Fitting a nanobody to a Kribbella transglutaminase superfamily protein

The starting design is a 118-residue nanobody that rests all three CDR loops and part of its framework against a transglutaminase superfamily protein from Kribbella steppae. However plausible they look, the structures and binding effects here are all computed, not measured.

Target sequence: MTFVDDVPASVATADHVPVDDQSSRTVPLWPIPDDLLHTYRTLLSKAWSPRTIHPDFAFTRIDGKPVSRGQCGVTSAWLLHKLRQWQPEIEATYCYGEVVSLDETLADHCWVEIKGSSSPECWVVDLTCDQFDVFKGEAVRCESHDSLKRRSIEYKAISQLSYGDLKRDLVWKRFKKLKYRIRLSSPLATVRLRFATATRSS

Starting nanobody: QVQLQESGGGLVQAGGSLRLSCAASGYTSRIYRMGWYRQAPGKEREFVAAITSSGITRYADSVKGRFTISRDNAKNTVYLQMNSLKPEDTAVYYCAARDPRFFDYNYWGQGTQVTVSS

Structure prediction before any mutation:
């Protein structure tokens, strides 16, 4: 009686990360390179305008305030759009809710959450987190919920919308204006997101 | 599915006070954020103040320190205490409520007139 089973290969690290192949392959967006997210933030900050800002901020002076004030919704919608362009099967949502630390709550905030393909962890991607003082002026956050909780920070979603659901929200009209402005202002807005295959660091 | 009814508007002298109320009815258990907006003749509607169900408030710069928003969740009612009123506060004041599924306000009251005489 032969009972030797093939030992299952341990390939957990290879299933969600592209192999070092020719650049002709489409790769997953995990992890999102930090310098790419900073490039996106730079594109967005040049394109934000009175036509993209949330109406609650239309008549508010922003002297001394983060330039992202009132722009979290359109920015998160644009980020979700970009992620879906590159990875149509990505499990990502547009979130609306609160960001809470020991000393501060930022209400009415928007971000994107992404579920990792090989992990149950859900990741926060926030390109307007400079509105929250605990981040000390940093504008870009890509961090798991578990890591944030260990730092006593929690992104509490009140709602999560698919990309299709955003079409029913008034943010959609402002997002389309933002998308148009990015196309006019920079060729980089058309660059596809790709994982670096050999030169990137996390 | 949510109805909003404002009350408490009227005529007041500059430096005076008024308290606006907005009662919500219908499917109110899902209302996260309620607020006040105003529109003066010939001007666009502008944000005044808002409060979340957890009590987090925000004010327009023009009213900060003079106006106070508060909320009674048991009564589904939001209040706007307006002190040190100025003629430029003259407007129709609208209550708004936001379904938490969406960012933008989905429900509006009919408005209440506030007139501040000099």
């Amino acid at each position: 009686m032969t009972f030797v089973d093939d030992v299952p290969a341990s390939v957990a690290t290879a299933d969600h990360v592209p192999v070092d192949d020719q650049s002709s392959r489409t790769v997953p967006l995990w992890p999102i390179p930090d310098d790419l997210l900073h490039t996106y933030r730079t594109l967005l900050s040049k394109a934000w305008s009175p036509r993209t800002i949330h109406p609650d901020f239309a008549f508010t002076r922003i002297d001394g305030k983060p330039v992202s004030r009132g722009q979290c919704g359109v920015t998160s919608a644009w980020l979700l759009h970009k992620l879906r362009q590159w990875q149509p099967e990505i499990e990502a949502t547009y979130c609306y809710g609160e960001v809470v630390s020991l000393d501060e709550t930022l209400a009415d905030h928007c971000w994107v959450e992404i579920k990792g393909s090989s992990s149950p962890e859900c990741w926060v991607v926030d390109l307007t987190c400079d509105q929250f003082d605990v981040f000390k002026g940093e504008a870009v956050r890509c961090e798991s919920h578990d890591s944030l909780k260990r730092r006593s920070i929690e992104y509490k979603a009140i709602s999560q919308l698919s990309y299709g659901d955003l079409k029913r929200d008034l943010v959609w009209k402002r997002f389309k204006k933002l998308k148009y402005r990015i196309r006019l202002s920079s060729p980089l807005a058309t660059v596809r997101l790709r994982f670096a295959t050999a030169t990137r660091s996390s | 599915q949510v109805q909003l009814q404002e009350s408490g508007g009227g005529l007041v002298q500059a430096g005076g006070s008024l308290r606006l109320s907005c009662a919500a009815s219908g499917y109110t258990s899902r209302i996260y954020r309620m607020g006040w907006y105003r529109q003066a003749p010939g001007k666009e509607r502008e944000f005044v103040a808002a409060i979340t169900s957890s009590g987090i408030t925000r004010y327009a710069d023009s009213v900060k320190g003079r106006f106070t928003i508060s909320r009674d969740n048991a009564k589904n009612t939001v209040y706007l205490q307006m002190n040190s009123l100025k003629p430029e506060d003259t407007a129709v004041y609208y209550c708004a409520a936001r379904d938490p599924r969406f960012f933008d306000y989905n429900y509006w009251g009919q408005g209440t007139q506030v007139t501040v005489s000099s």

Numbering runs sequentially along each chain, not by an antibody scheme. In CDR1, Y32 lies against target Y96, E98 and I158, while R33 forms salt bridges with target D56 and D108. Binder Y37, F47 and R58 also gather around target D56. In CDR3, F102, F103 and D104 meet the stretch around target D169. Each new design mutates the best nanobody so far, called the parent.

Does the Y32->A/R33->A design show higher predicted affinity than the start? No, far lower. Alanine removes both the aromatic ring and the salt-bridging charge, and no reliable binding pose emerges. Either loss could be responsible.

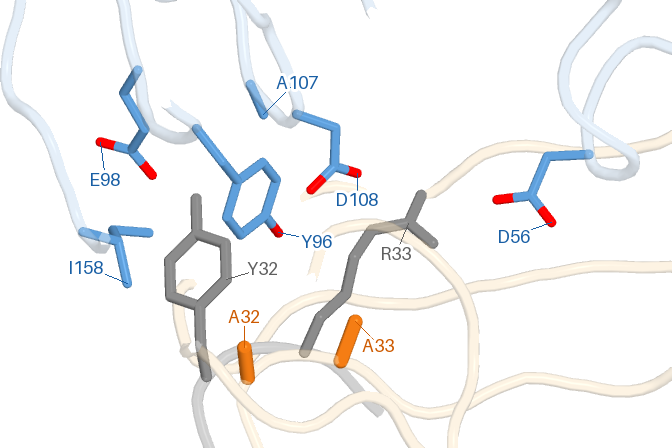
Y32->A/R33->A, with old side chains in gray, new ones in orange and target residues, including D56, E98 and D108, in blue. In every panel, a dashed line is a polar contact in that particular model; some don't hold up in repeat predictions, and the text doesn't count them.

What is the expected effect of R30->S/R33->Y? Binding likely improves, and this design becomes the parent. Binder position 30 makes no lasting contact before or after. Y33 gives up the salt bridges but hydrogen-bonds to target D56 and still rests against target D108. Binder R98 now pairs with target D56, perhaps making the old charge dispensable, and binder Y32 gains a hydrogen bond to the target's D108 backbone. Neither mutation is tested alone.

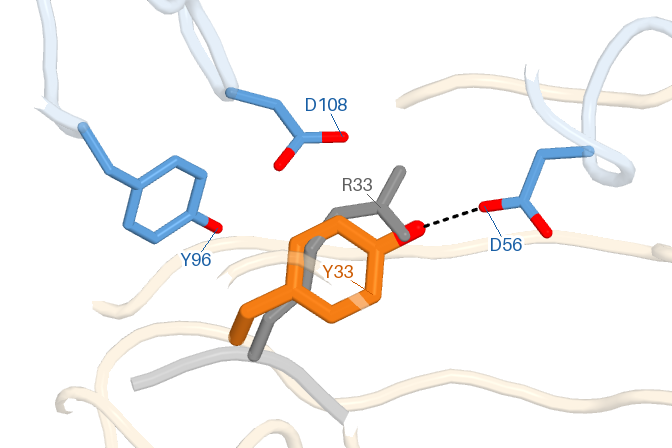
R33->Y beside target D56, Y96 and D108.

Gain, loss or no change from F103->Y/Y105->W? A large predicted loss. The parent's F103 nestles among target H54, Y96, D108 and C110, but here Y103 lies against target R168 instead, and W105 finds no stable partner. CDR3 appears to have slipped from its seat.

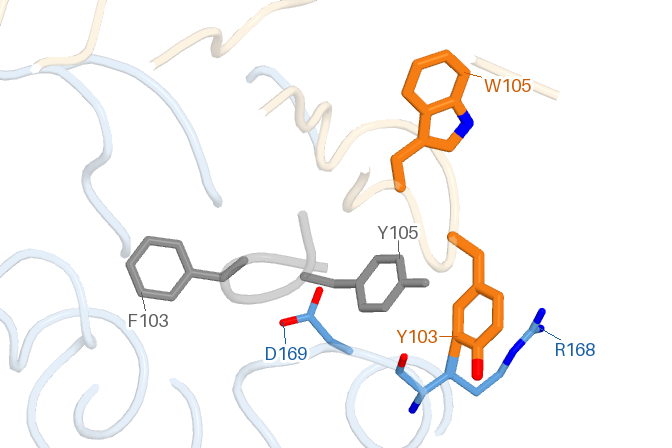
F103->Y/Y105->W near target R168 and D169, with the parent overlaid on the new pose.

Compared with the parent, has predicted binding improved with F103->Y alone? Yes, it has, and the mutation is carried forward. Tyrosine keeps the phenylalanine's neighbors and its backbone hydrogen bond to target D169, and also reaches target G73 and Y94. The pocket seems to have room for a hydroxyl, which points to W105 as the trouble in the previous pair.

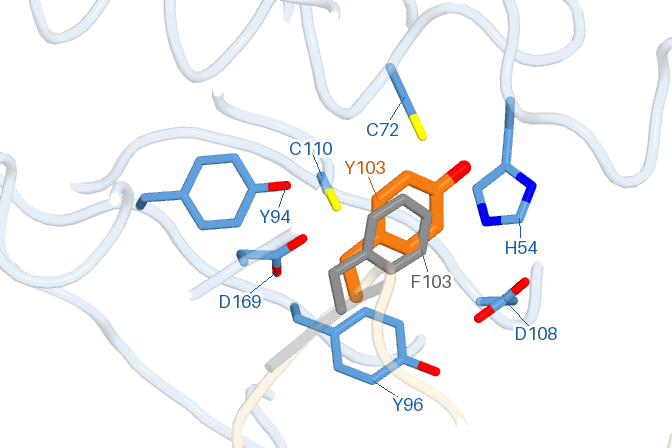
F103->Y among target H54, Y94, Y96, D108 and C110.

Does Y32->F/R98->H make a better binder? No, it is predicted to make a much worse one, with no dependable pose. Phenylalanine lacks the hydroxyl of Y32, a residue that hydrogen-bonds to target E98 and the target's D108 backbone. Histidine, shorter and mostly neutral, is probably a poor substitute for an arginine that bridges target D56 and D108. The two effects cannot be separated.

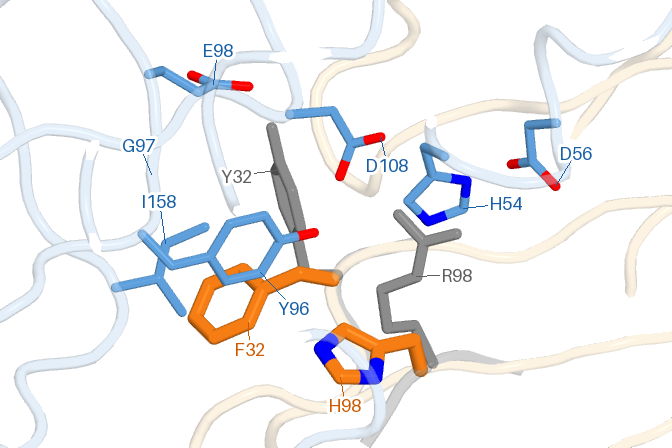
Y32->F/R98->H laid onto the parent's pose, near target D56, Y96, E98 and D108.

Is modelled affinity enhanced by Y33->M/Y105->F? No, it is sharply diminished. M33 still touches target D108 but loses the hydrogen bond to target D56. Binder position 105 stays peripheral, grazing target L170 instead of R168. Binder R98, Y103 and D104 each lose some packing too, suggesting a disturbance that spreads through CDR3.

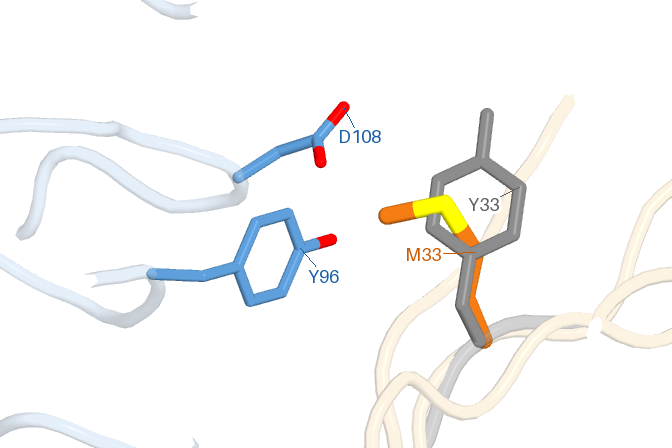
Y33->M near target Y96 and D108, with the parent overlaid on the new pose.

How is Y32->H expected to bind relative to the parent? Likely less well. Histidine keeps the hydrogen bond to target E98 and the contact with target I158, but loses target Y96 and the bond to the target's D108 backbone. The smaller ring apparently cannot span everything tyrosine does.

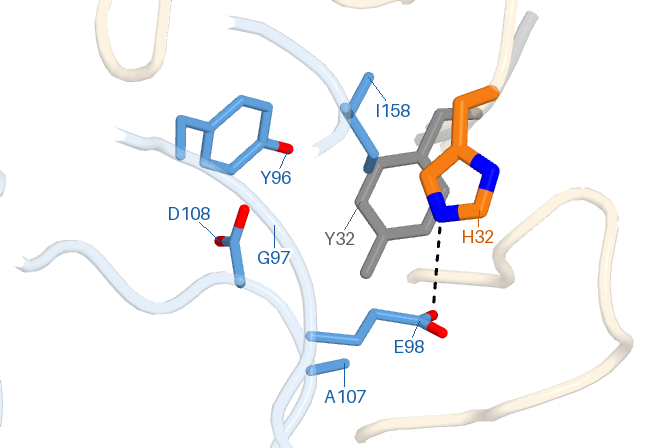
Y32->H with target Y96, E98, D108 and I158.

Is P100->K/Y103->F a gain, a loss or neither? A heavy loss, by prediction. Where proline only brushes the surface, K100 lies against target I158 and makes a backbone hydrogen bond to target S159. F103, however, gives up target G73 and Y94. Undoing the earlier improvement probably contributes, though the lysine may cost something too.

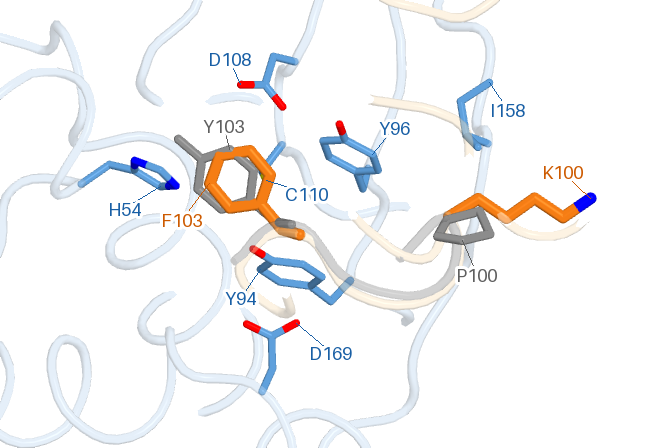
P100->K/Y103->F with target Y94, Y96, C110 and I158.

Does P100->M improve on the parent? No, computed binding declines. Methionine gains the same contacts with target I158 and S159 as lysine, while binder S54 loses its hydrogen bond to target E98. The local contacts do not explain the decline. Proline's rigid backbone may help hold CDR3 in shape.

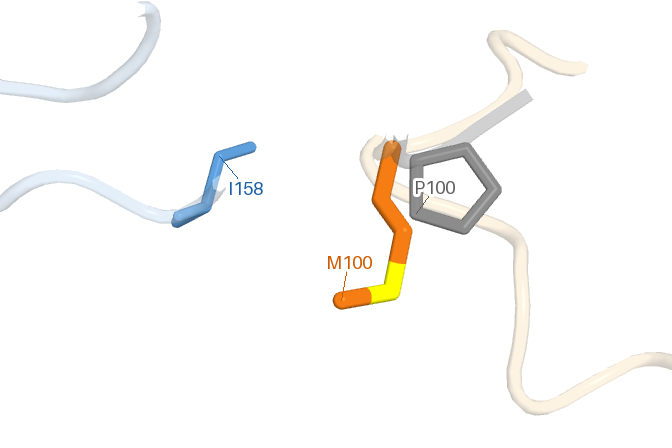
P100->M beside target I158.

Is the nanobody a better binder with Y33->L/R98->N? No, a far worse one in the prediction, which settles on no clear pose. Leucine cannot supply the tyrosine's hydrogen bond to target D56, and asparagine cannot form salt bridges with target D56 and D108. Together they likely leave this acidic patch short of partners.

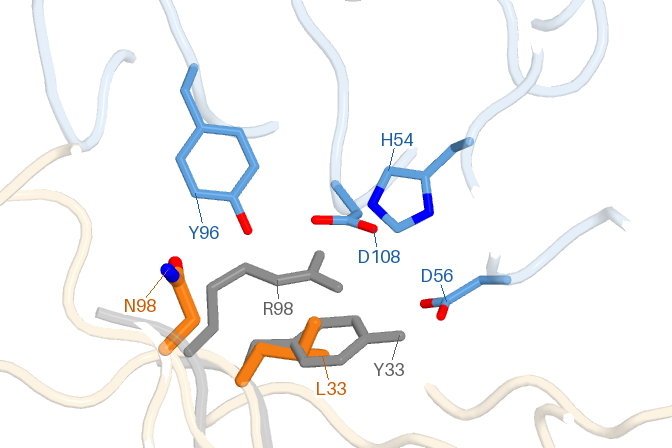
Y33->L/R98->N laid onto the parent's pose, with target H54, D56, Y96 and D108.

Does F102->D/Y103->L raise predicted affinity? No, it lowers it greatly, and the nanobody cannot be placed with confidence. In the parent, F102 covers target L161, R168 and D169, while Y103 fills the neighboring pocket. Removing both rings probably strips CDR3 of much of its grip.

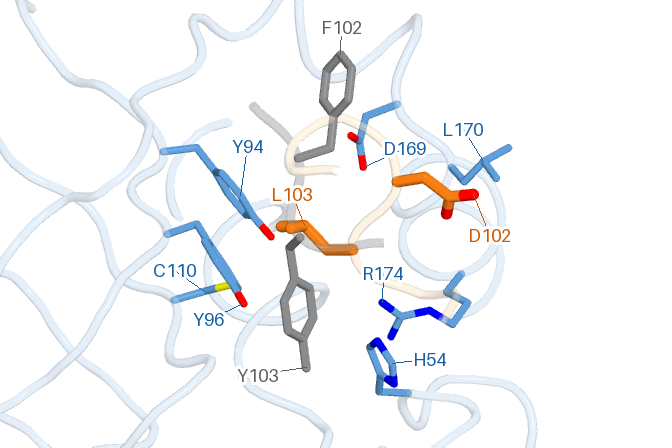
F102->D/Y103->L with target H54, Y94, Y96, C110 and D169.

What should we expect from F102->D by itself? Binding is likely to be severely impaired, again without a trustworthy pose. This mutation is therefore damaging even with binder Y103 intact. Aspartate removes a broad nonpolar surface and would put a negative charge near target D169, so lost packing and repulsion are both plausible causes.

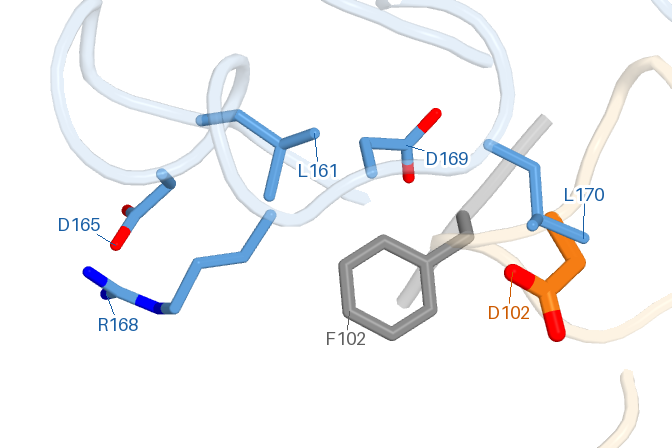
F102->D near target L161, D165, R168 and D169.

Gain, loss or no change with F102->Y/Y103->H? A predicted loss. Y102 keeps the same three target neighbors as phenylalanine. H103 hydrogen-bonds to target Y94 and D108 but no longer presses against target H54 or G73, and binder D104 loses contacts with target H54 and L170. New polar bonds may not repay a less filled pocket, although the hydroxyl on Y102 could share the blame.

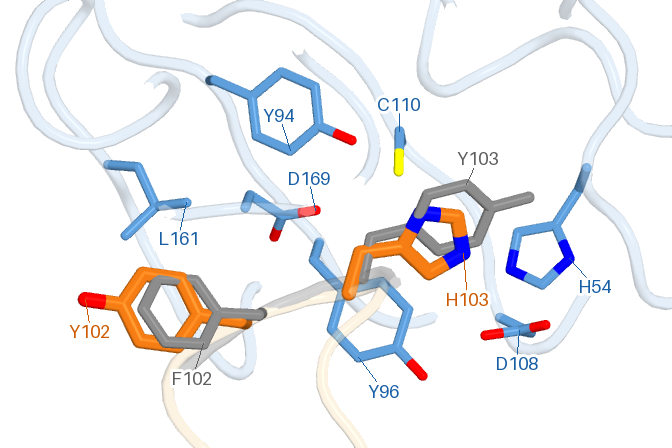
F102->Y/Y103->H with target H54, Y94, D108, L161 and D169.

Set against the parent, does Y33->N/R101->Y bind better? No, modelled binding falls steeply. N33 hydrogen-bonds to target D108 instead of D56. Y101 removes a positive charge close to target R168, but loses the backbone hydrogen bond to target S159 and only skims the surface. Binder Y32, Y37 and Y103 also shed contacts, so any relief from repulsion seems outweighed.

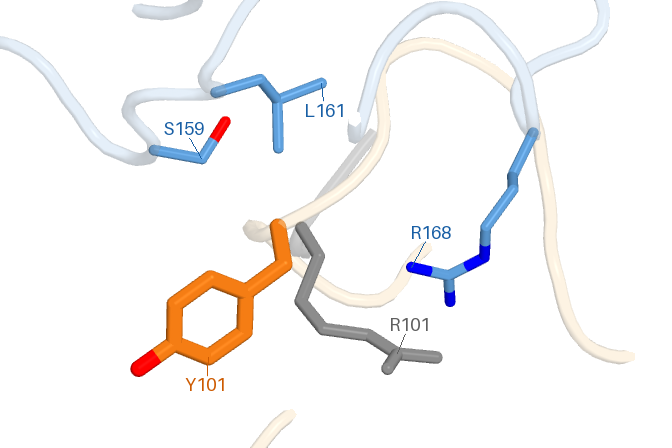
R101->Y beside target S159, L161 and R168.

Does T28->I/Y105->L make this a better binder? Yes, it is predicted to, and both mutations are kept. Binder position 28 has no persistent contact either way, and L105 only grazes target R168, D169 and L170, where tyrosine grazed R168. Elsewhere, binder P100 and F102 gain backbone hydrogen bonds to target S159, and binder R98 gains a hydrogen bond to target H54, while binder Y33 and R98 lose their bonds to target D56. The benefit may come from the loops settling differently, but neither mutation can claim it alone.

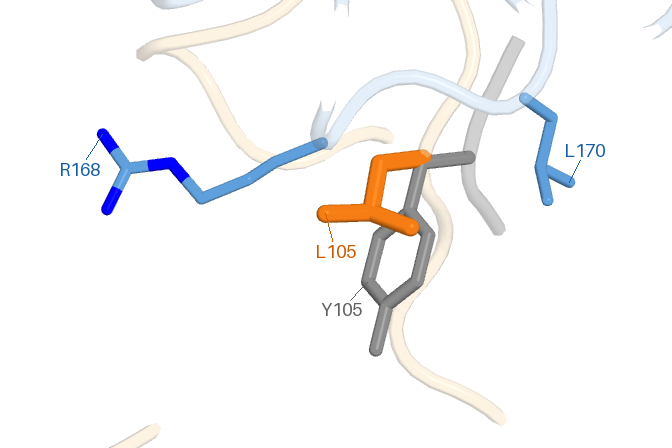
Y105->L near target R168 and L170.

That design is the best overall. It carries T28->I/R30->S/R33->Y/F103->Y/Y105->L, has a confidently modelled interface and is predicted to bind far better than the start.

Final nanobody: QVQLQESGGGLVQAGGSLRLSCAASGYISSIYYMGWYRQAPGKEREFVAAITSSGITRYADSVKGRFTISRDNAKNTVYLQMNSLKPEDTAVYYCAARDPRFYDLNYWGQGTQVTVSS

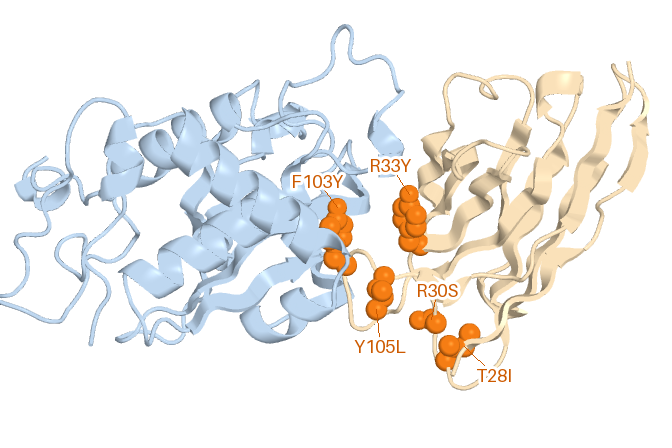
The whole final complex, with the target in pale blue, the binder in pale orange and side chains that differ from the start as orange spheres.

For this target, the predictions favor aromatic rings supported by a few well-placed charges. Binder position 103 does best as tyrosine, in the pocket lined by target G73, Y94, Y96 and C110. Beside it, phenylalanine at 102 covers target L161, R168 and D169. In CDR1, tyrosine at 32 combines packing with hydrogen bonds to target E98 and D108, and tyrosine at 33 rests on target D108. Salt bridges join binder R98 to target D108, binder R58 to target D56 and binder D104 to target R174, though R58 and D104 are never varied.

The predictions also favor keeping proline at binder position 100, and they accept leucine at 105. They argue against aspartate at 102, histidine at 32 and bulky tryptophan at 105. Replacing binder Y33, R98 or R101 looks risky too, although that evidence comes only from paired mutations.